Side-chain replacements in a minibinder against an Rrf2 family transcriptional regulator

The target was an Rrf2 family transcriptional regulator from bacteria.

Target sequence: MKLSLKVEYALRVLAQLGRYHGGPQLAHIEDLAEAEDVPSNYLVQILNELRNGGVITSRRGKQGGYALTNEPEAVSLFDVMRVIDPGLFANEPSRAGQSGSLVAEALNKIGASFEERAKEISIRDLMPRDAGPMYYI

Starting binder sequence: SNEGISDKEYKKLSKKEAKKLVKEGDKFLKENKNAEPSDEIFEKLAELYDSLWTLADVLGADWIYKKDDELIKLDKELKAKQ

Here is the predicted structure of the unmutated complex.
């Protein structure tokens, strides 16, 4: 299985948005693109899809920007992947032939395990723990 | 298709589009300075400021944010009349 570059970009951007969560500022596209080395045209598309999927919200204007809708701990890789690449979870084997049902059962089991693993990883897990500008000892 | 556009070229095209939309915004604001609320006006406002805000955010450009702010102000004024 190969995850798309778009999924990787989305996850890097969401991890970056996690750093803004709870802070005084929202993230701007220019800053996200620079911080995560994501092409701006891809970033525009990704942010629109994530917003339409409810993963992020936006506020217009110079004082606005982008933010996670929920806590980073509450946003799983599954939530992101189903928005950005829903085909990852659209596995419907034909069940054709004498072996088709057993083959479909095996493939569905693998798909279920992948989905379960994706639900267990959150955006918080992609962020440095306790790391921040004010934590220097 | 349109893949392979460099980030520099994308920002150049974005700036050209922003200049076009700012001119459209100026015309719209002048024509609707004293307008009454209507679905047509709100639809046009949403089209303009959604596009302008994204372009401003991509370019980090105050001159685009300024026009977006003017359109949002008109939107708020018209909604207050409802």
């Amino acid at each position: 299985m190969k995850l798309s570059l778009k999924v990787e970009y989305a996850l890097r951007v969401l991890a970056q948005l996690g750093r803004y969560h709870g802070g005084p500022q929202l993230a701007h596209i220019e800053d996200l693109a620079e911080a995560e080395d994501v092409p701006s045209n891809y970033l525009v598309q990704i942010l629109n899809e994530l917003r339409n999927g409810g993963v992020i919200t936006s506020r217009r204007g110079k004082q606005g920007g982008y933010a996670l809708t929920n806590e980073p701990e509450a946003v799983s890789l599954f939530d992101v992947m189903r928005v950005i690449d829903p085909g990852l979870f659209a596995n419907e084997p034909s069940r054709a032939g004498q072996s088709g049902s057993l083959v479909a059962e095996a493939l569905n089991k693998i798909g279920a395990s992948f989905e379960e693993r994706a639900k267990e990883i959150s955006i918080r897990d992609l962020m440095p723990r306790d790391a921040g500008p004010m934590y220097y000892i | 298709s349109n893949e392979g556009i460099s980030d520099k070229e994308y920002k150049k095209l974005s700036k050209k589009e922003a200049k076009k939309l700012v001119k459209e915004g100026d015309k719209f604001l002048k024509e609707n300075k004293n307008a009454e609320p209507s679905d047509e006006i709100f639809e046009k406002l949403a089209e303009l400021y959604d596009s302008l805000w994204t372009l401003a955010d991509v370019l980090g450009a105050d001159w685009i944010y300024k026009k977006d702010d003017e359109l949002i102000k008109l939107d708020k004024e018209l909604k207050a009349k409802q």

All structures and binding outcomes here came from prediction, and none was measured.

The first design replaced D50, in the binder's second helix, with glutamate. In the D50E variant, the binder's predicted hold on the target was about unchanged. D50 had formed a salt bridge with target R60, whereas E50 only grazed that arginine. Glutamate kept the negative charge on a side chain one methylene longer, and the extra reach brought no evident benefit here. The starting design remained the baseline, the best design so far and the one on which the next was built.

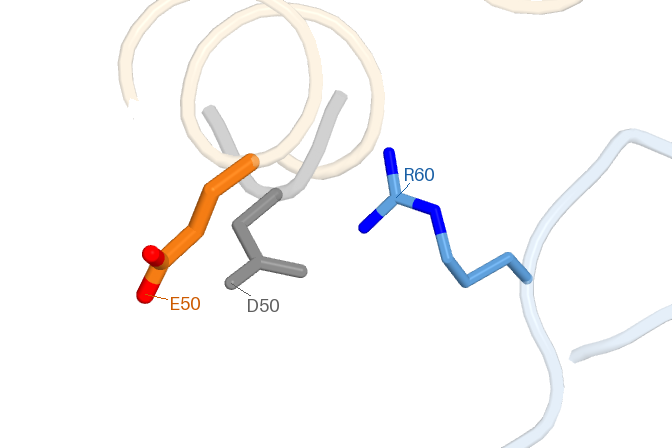
Binder replacement D50E beside target R60, with the old side chain in gray, the new one in orange and the target in blue. The close-ups each come from a single predicted structure, whose polar contacts are dashed; some don't hold up in repeat predictions, and the text doesn't count them.

W53T/D57L, both in the second helix, weakened predicted binding to the target. In the baseline, binder W53 lay against target R60, G61, G65 and Y66 and hydrogen-bonded to the G61 backbone. Binder D57 rested on target H28 and I29, hydrogen-bonded to H28 and the I29 backbone, and made a main-chain hydrogen bond with target E30. The variant could not be placed reliably on the target. Threonine lacks the broad indole face and leucine has no polar tip, so either replacement could have done the damage.

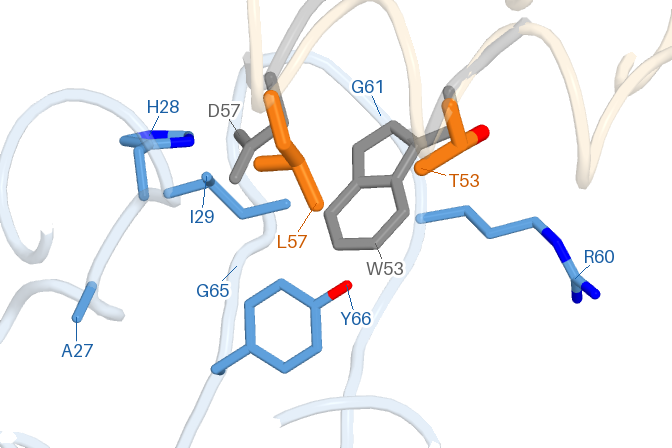
W53T/D57L laid onto the baseline pose, near target H28, I29, R60, G61, G65 and Y66.

Our model suggested that Y49W/D57H hindered recognition of the target. Binder Y49, also in the second helix, had leaned on target R60, and the variant gave no dependable arrangement from which to read new contacts. Both replacements added bulk. A rigid imidazole may have fitted poorly beside target H28 and I29, but its effect could not be separated from that of the larger ring at binder position 49.

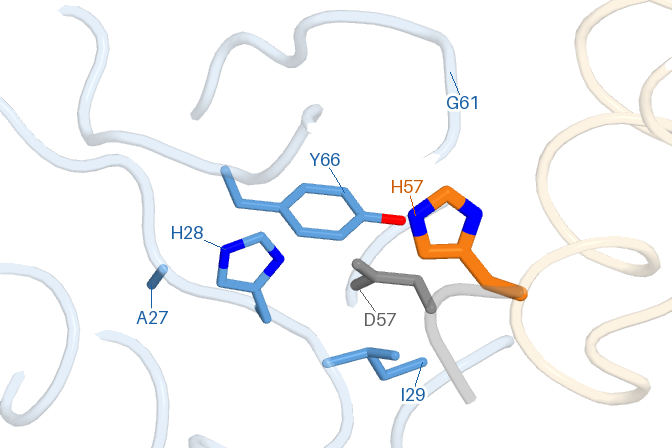
D57H with target A27, H28, I29, G61 and Y66.

With D50Y on the binder, predicted binding went down against the baseline. The replacement removed the carboxylate that had paired with target R60, and the position of the tyrosine was left uncertain. An aromatic ring can stack on arginine, but only in a suitable geometry. Since glutamate had been tolerated here, lost charge or added bulk was a plausible cause.

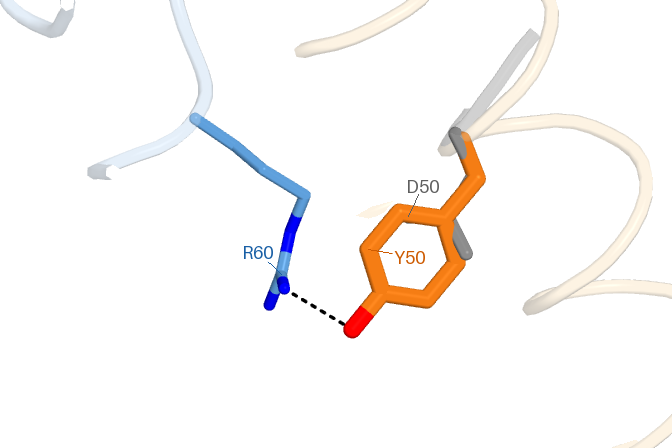
D50Y with target R60.

Seemingly, the D7A variant's predicted affinity for the target was lower than that of the baseline. D7, in the binder's first helix, had hydrogen-bonded to both the side chain and the backbone of target S40. The methyl group of alanine can do neither, and the binder no longer settled into a clear pose. This single replacement suggested that the polar contact at S40 helped to position the first helix.

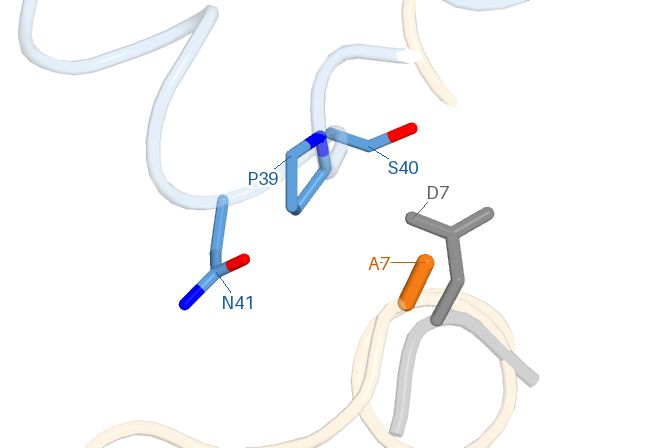
D7A laid onto the baseline pose, near target P39, S40 and N41.

In the Y10L/D57L variant, the binder's modelled hold on the target was weaker. Y10, roughly a turn beyond D7 in the first helix, had covered target S40 and N41. Leucine offered a smaller surface there, and at binder position 57 it could not supply the side-chain hydrogen bonds to target H28 and I29. No trustworthy pose emerged, and the share of each replacement in the loss stayed unknown.

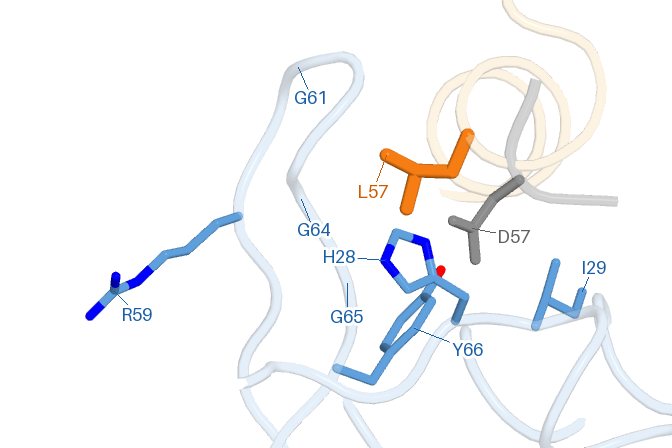
D57L with target H28, I29, R59, G61, G64, G65 and Y66.

D68Y, in the binder's third helix, weakened computed binding to the target. D68 had made only glancing contact with target R60 and G61, so there was little to lose, and the old contacts did not explain the result. The tyrosine ring may have crowded this target loop, or the negative charge may have been useful at a distance. The modelled complex was too uncertain to decide between these readings.

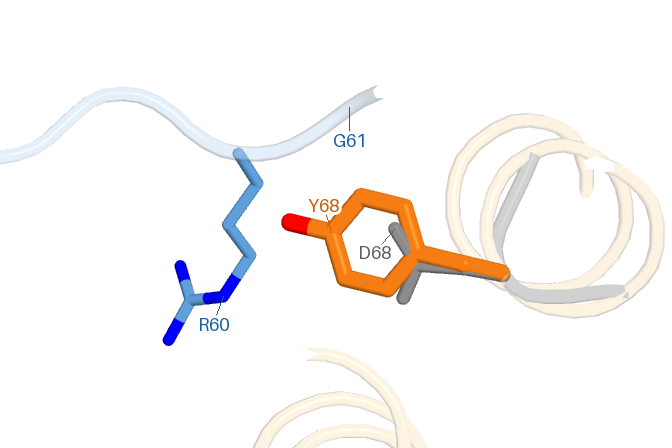
D68Y laid onto the baseline pose, near target R60 and G61.

Our model suggested that Y49M/D68E enhanced recognition of the target. Binder M49 lay against target R60, as the tyrosine had, while E68 formed a hydrogen bond to the backbone of target G61, which the aspartate had only brushed. Elsewhere, binder N2 came to rest against target N41. The longer reach of glutamate was an attractive explanation, although the flexible methionine might also have fitted the arginine better, and neither was tested alone. Both replacements were carried forward in the new baseline.

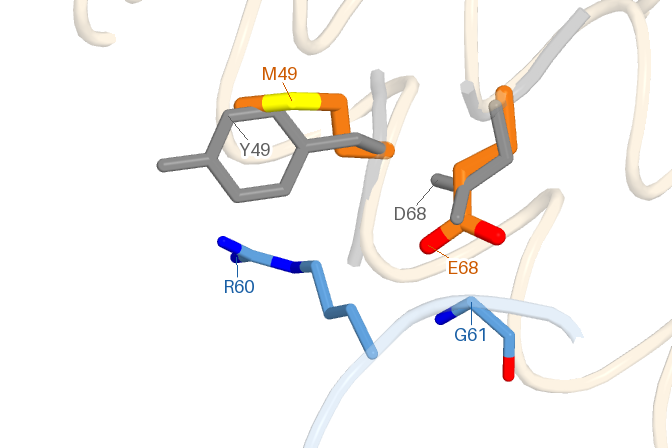
Y49M/D68E with target R60 and G61.

With D7E/L59E on the binder, predicted binding fell far below the new baseline. Binder D7 had held its hydrogen bonds to target S40, and binder L59, in the second helix, had lightly touched target E30. The variant had no well-defined placement. Lengthening the acid at position 7 could have spoiled the geometry at S40, while an acid at position 59 could have repelled E30 or disturbed the binder's own packing.

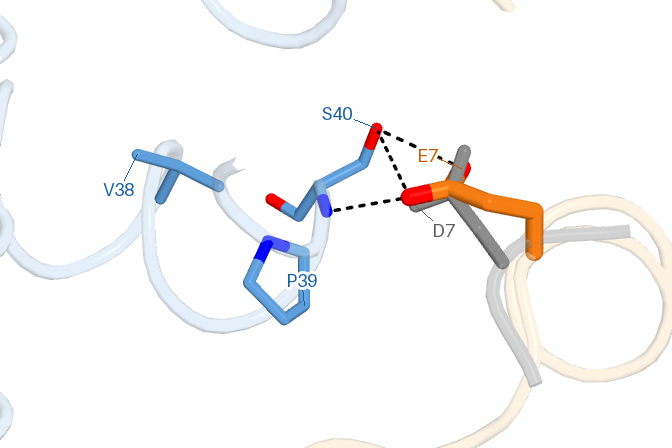
D7E with target V38, P39 and S40.

The W53Y variant's computed affinity for the target appeared lower than the baseline's. Binder W53 had spread across target R60, G61, G65 and Y66, and no reliable pose was found with tyrosine. Glycines leave the backbone exposed, which lets a flat ring lie close against it. Aromatic character alone was apparently not enough, perhaps because the smaller ring covered less of this surface.

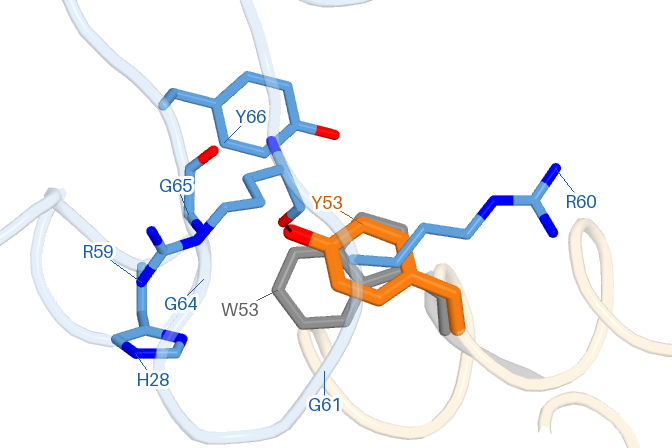
W53Y with target H28, R59, R60, G61, G64, G65 and Y66.

In the V58T variant, the binder's predicted hold on the target was essentially unchanged. V58, in the second helix, had nestled against target I29, whereas T58 made light contact with target I29, E30, S40 and V44. Binder N2 also shifted from target N41 to Y42. Threonine has nearly the size and branched shape of valine, which probably explained why it was tolerated despite its hydroxyl group. The baseline kept valine.

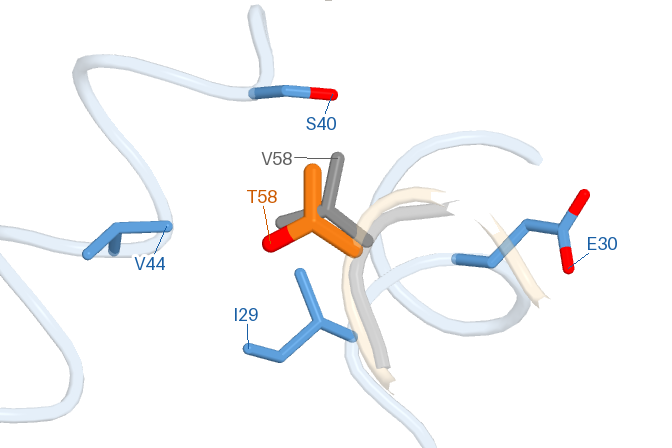
V58T with target I29, E30, S40 and V44.

D57G/Y65R weakened predicted binding to the target. Glycine removed the side chain that had engaged target H28 and I29, and it also tends to destabilize helices. In the binder's third helix, Y65 had lain over target G61 and K62, so arginine would have brought a positive charge close to a lysine. Either replacement could have been costly, and the variant's pose was too doubtful to show what happened.

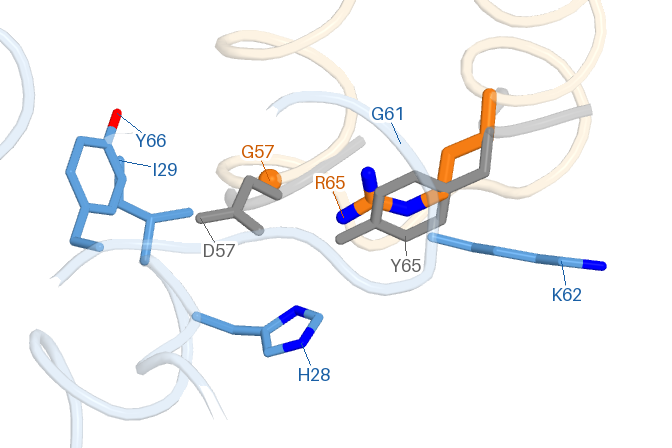
D57G/Y65R with target H28, I29, G61, K62 and Y66.

Our model suggested that N2L/W53E severely hindered recognition of the target. N2, in a loop at the start of the binder, had touched target N41 and hydrogen-bonded to it through the backbone. At binder position 53, a small charged group replaced the indole that had covered target R60, G61, G65 and Y66. No convincing complex resulted. Losing the tryptophan probably contributed, given the result for W53Y, though N2L may have added to the drop.

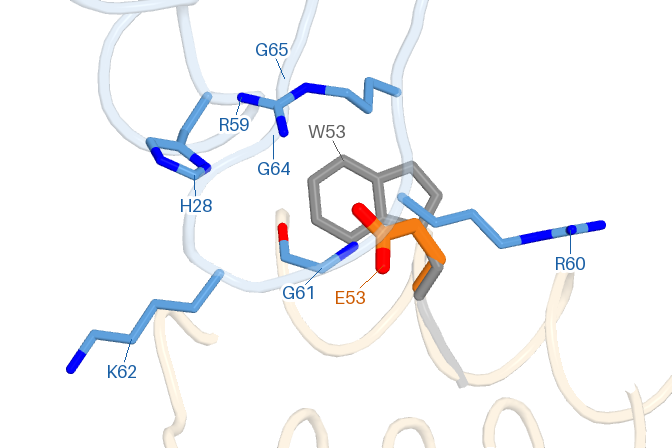
W53E laid onto the baseline pose, near target H28, R59, R60, G61, K62, G64 and G65.

With D57Q on the binder, predicted binding rose far above the baseline. Q57 kept the packing against target H28 and I29, the hydrogen bond to the I29 backbone and the main-chain bond with target E30. The hydrogen bond to H28 disappeared, as did the packing of binder N2 on target N41, so the contacts alone did not explain the gain. One inference was that a neutral amide could bond to the backbone while costing less to bury than a carboxylate, especially near the acidic E30. Leucine, histidine and glycine, each tried here only alongside another replacement, had offered no such amide. D57Q joined Y49M/D68E in the baseline.

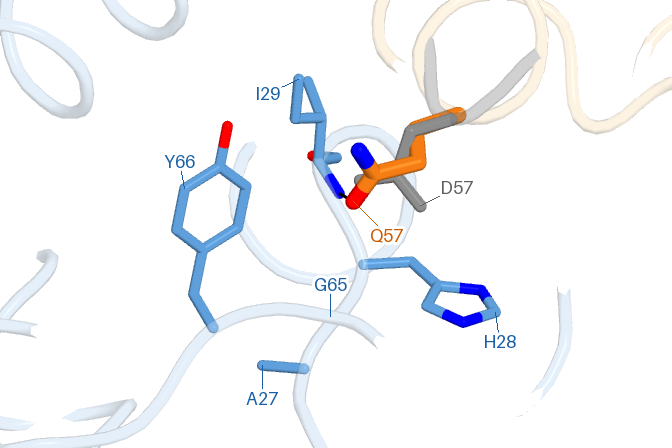
D57Q with target A27, H28, I29, G65 and Y66.

D50E was then tried on this background, and the variant's predicted affinity for the target was higher than the baseline's. Binder D50 had paired with target R60 only, whereas E50 formed salt bridges with both target R51 and R60. The longer side chain presumably let the carboxylate reach between the arginines. The same replacement had made little difference in the starting design, so its value depended on the rest of the binder, possibly through a small change in how the helix sat. D50E was carried forward.

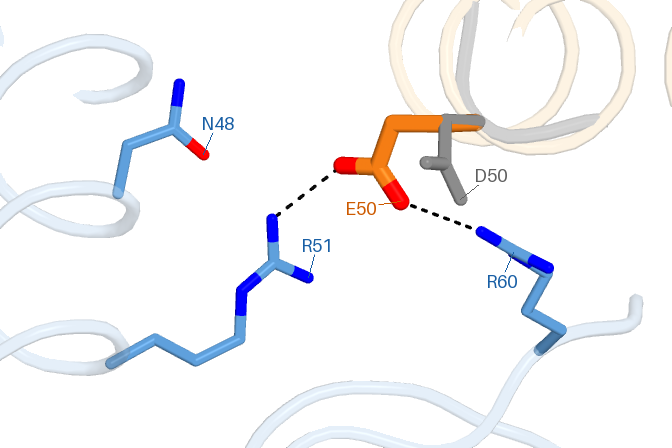
D50E with target N48, R51 and R60.

In the D62W variant, the binder's modelled hold on the target was much weaker. D62, in the binder's third helix, had formed a salt bridge with target K62, and the tryptophan found no consistent partner on the target. The design thus gave up a charge pair for a large hydrophobic group with no target surface to cover, which likely accounted for the loss.

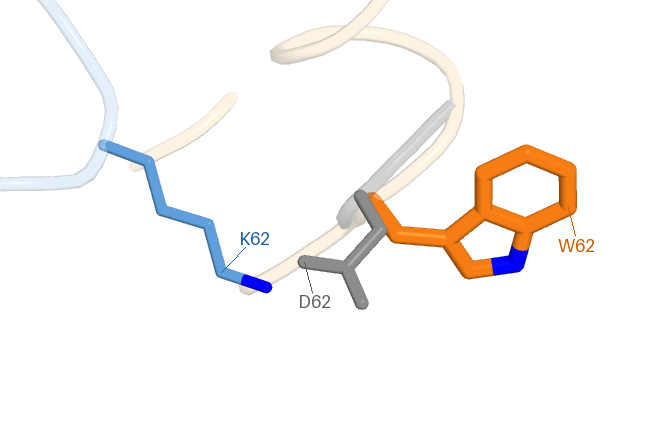
D62W with target K62.

Q57R greatly weakened predicted binding to the target. Binder Q57 had fitted against target H28 and I29 and bonded to the backbone there, while the arginine variant could not be positioned with any certainty. Arginine is longer and positively charged, and its guanidinium donates hydrogen bonds without accepting them. Aspartate and glutamine both carry an acceptor oxygen, so the site may have required an acceptor of moderate size.

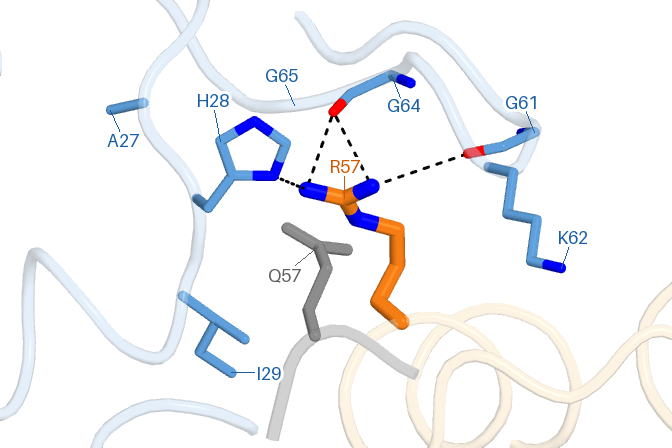
Q57R with target A27, H28, I29, G61, K62, G64 and G65.

Our model suggested that V58F strongly hindered recognition of the target. Where binder V58 had contacted target I29, F58 lay against target S40 instead. Its neighbor Q57 also lost its packing on target H28 and its main-chain hydrogen bond with target E30. Taken with the tolerance of threonine, this pointed to a size limit, with the phenyl ring probably pushing this part of the helix out of place.

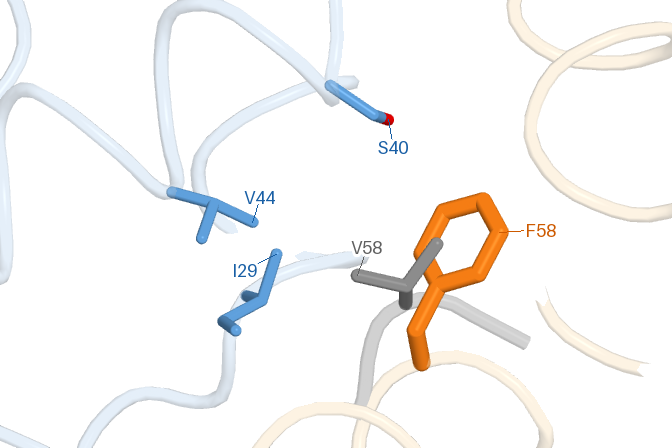
V58F with target I29, S40 and V44.

With E68Q on the binder, predicted binding dropped far below the baseline. Q68 retained the hydrogen bond to the backbone of target G61, so the contacts did not account for the loss. The two side chains are close in size and differ chiefly in charge. The acid may have been favored by the nearby target R60 and K62 even without a direct salt bridge, a reading that also fitted the poorer result for D68Y.

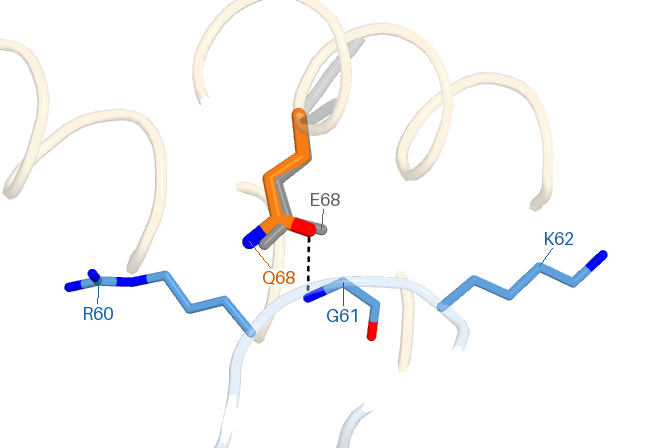
E68Q with target R60, G61 and K62.

The best design overall carried Y49M/D50E/D57Q/D68E. Its predicted binding was far better than that of the starting design, and its interface was modelled with confidence.

Final binder sequence: SNEGISDKEYKKLSKKEAKKLVKEGDKFLKENKNAEPSDEIFEKLAELMESLWTLAQVLGADWIYKKEDELIKLDKELKAKQ

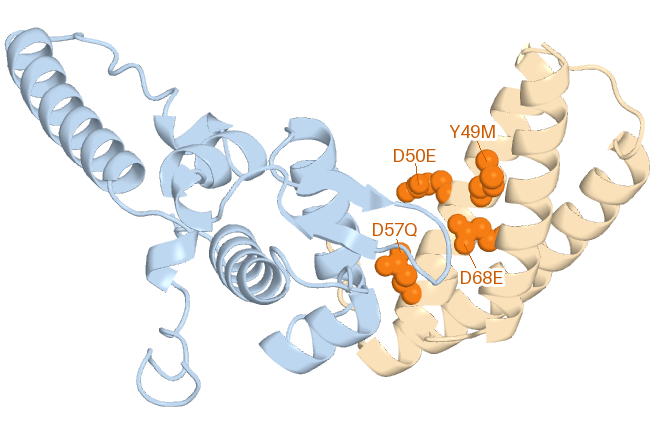
The whole final complex, with the target in pale blue, the binder in pale orange and the side chains that differ from the start as orange spheres.

The predictions favored a binder whose second helix presented tryptophan at position 53 to the glycine-rich surface around target R60, G61, G65 and Y66, and glutamine at position 57 to target H28 and the I29 backbone. Beside these, binder position 58 suited a small branched side chain, valine or threonine, near target I29. In the first helix, the predictions favored keeping D7 hydrogen-bonded to target S40. Binder N2, Y10, M49, T54 and Y65 completed the modelled interface, although no design isolated their contributions.

Around that core, the predictions favored acids facing the target's basic residues: glutamate at binder position 50 for target R51 and R60, aspartate at 62 for target K62, and glutamate at 68 for the G61 backbone between R60 and K62. They disfavored exchanging these acids for the uncharged residues tried, shrinking the ring at 53, placing arginine at 57, enlarging 58 to an aromatic ring, and stripping the polar side chain from position 7.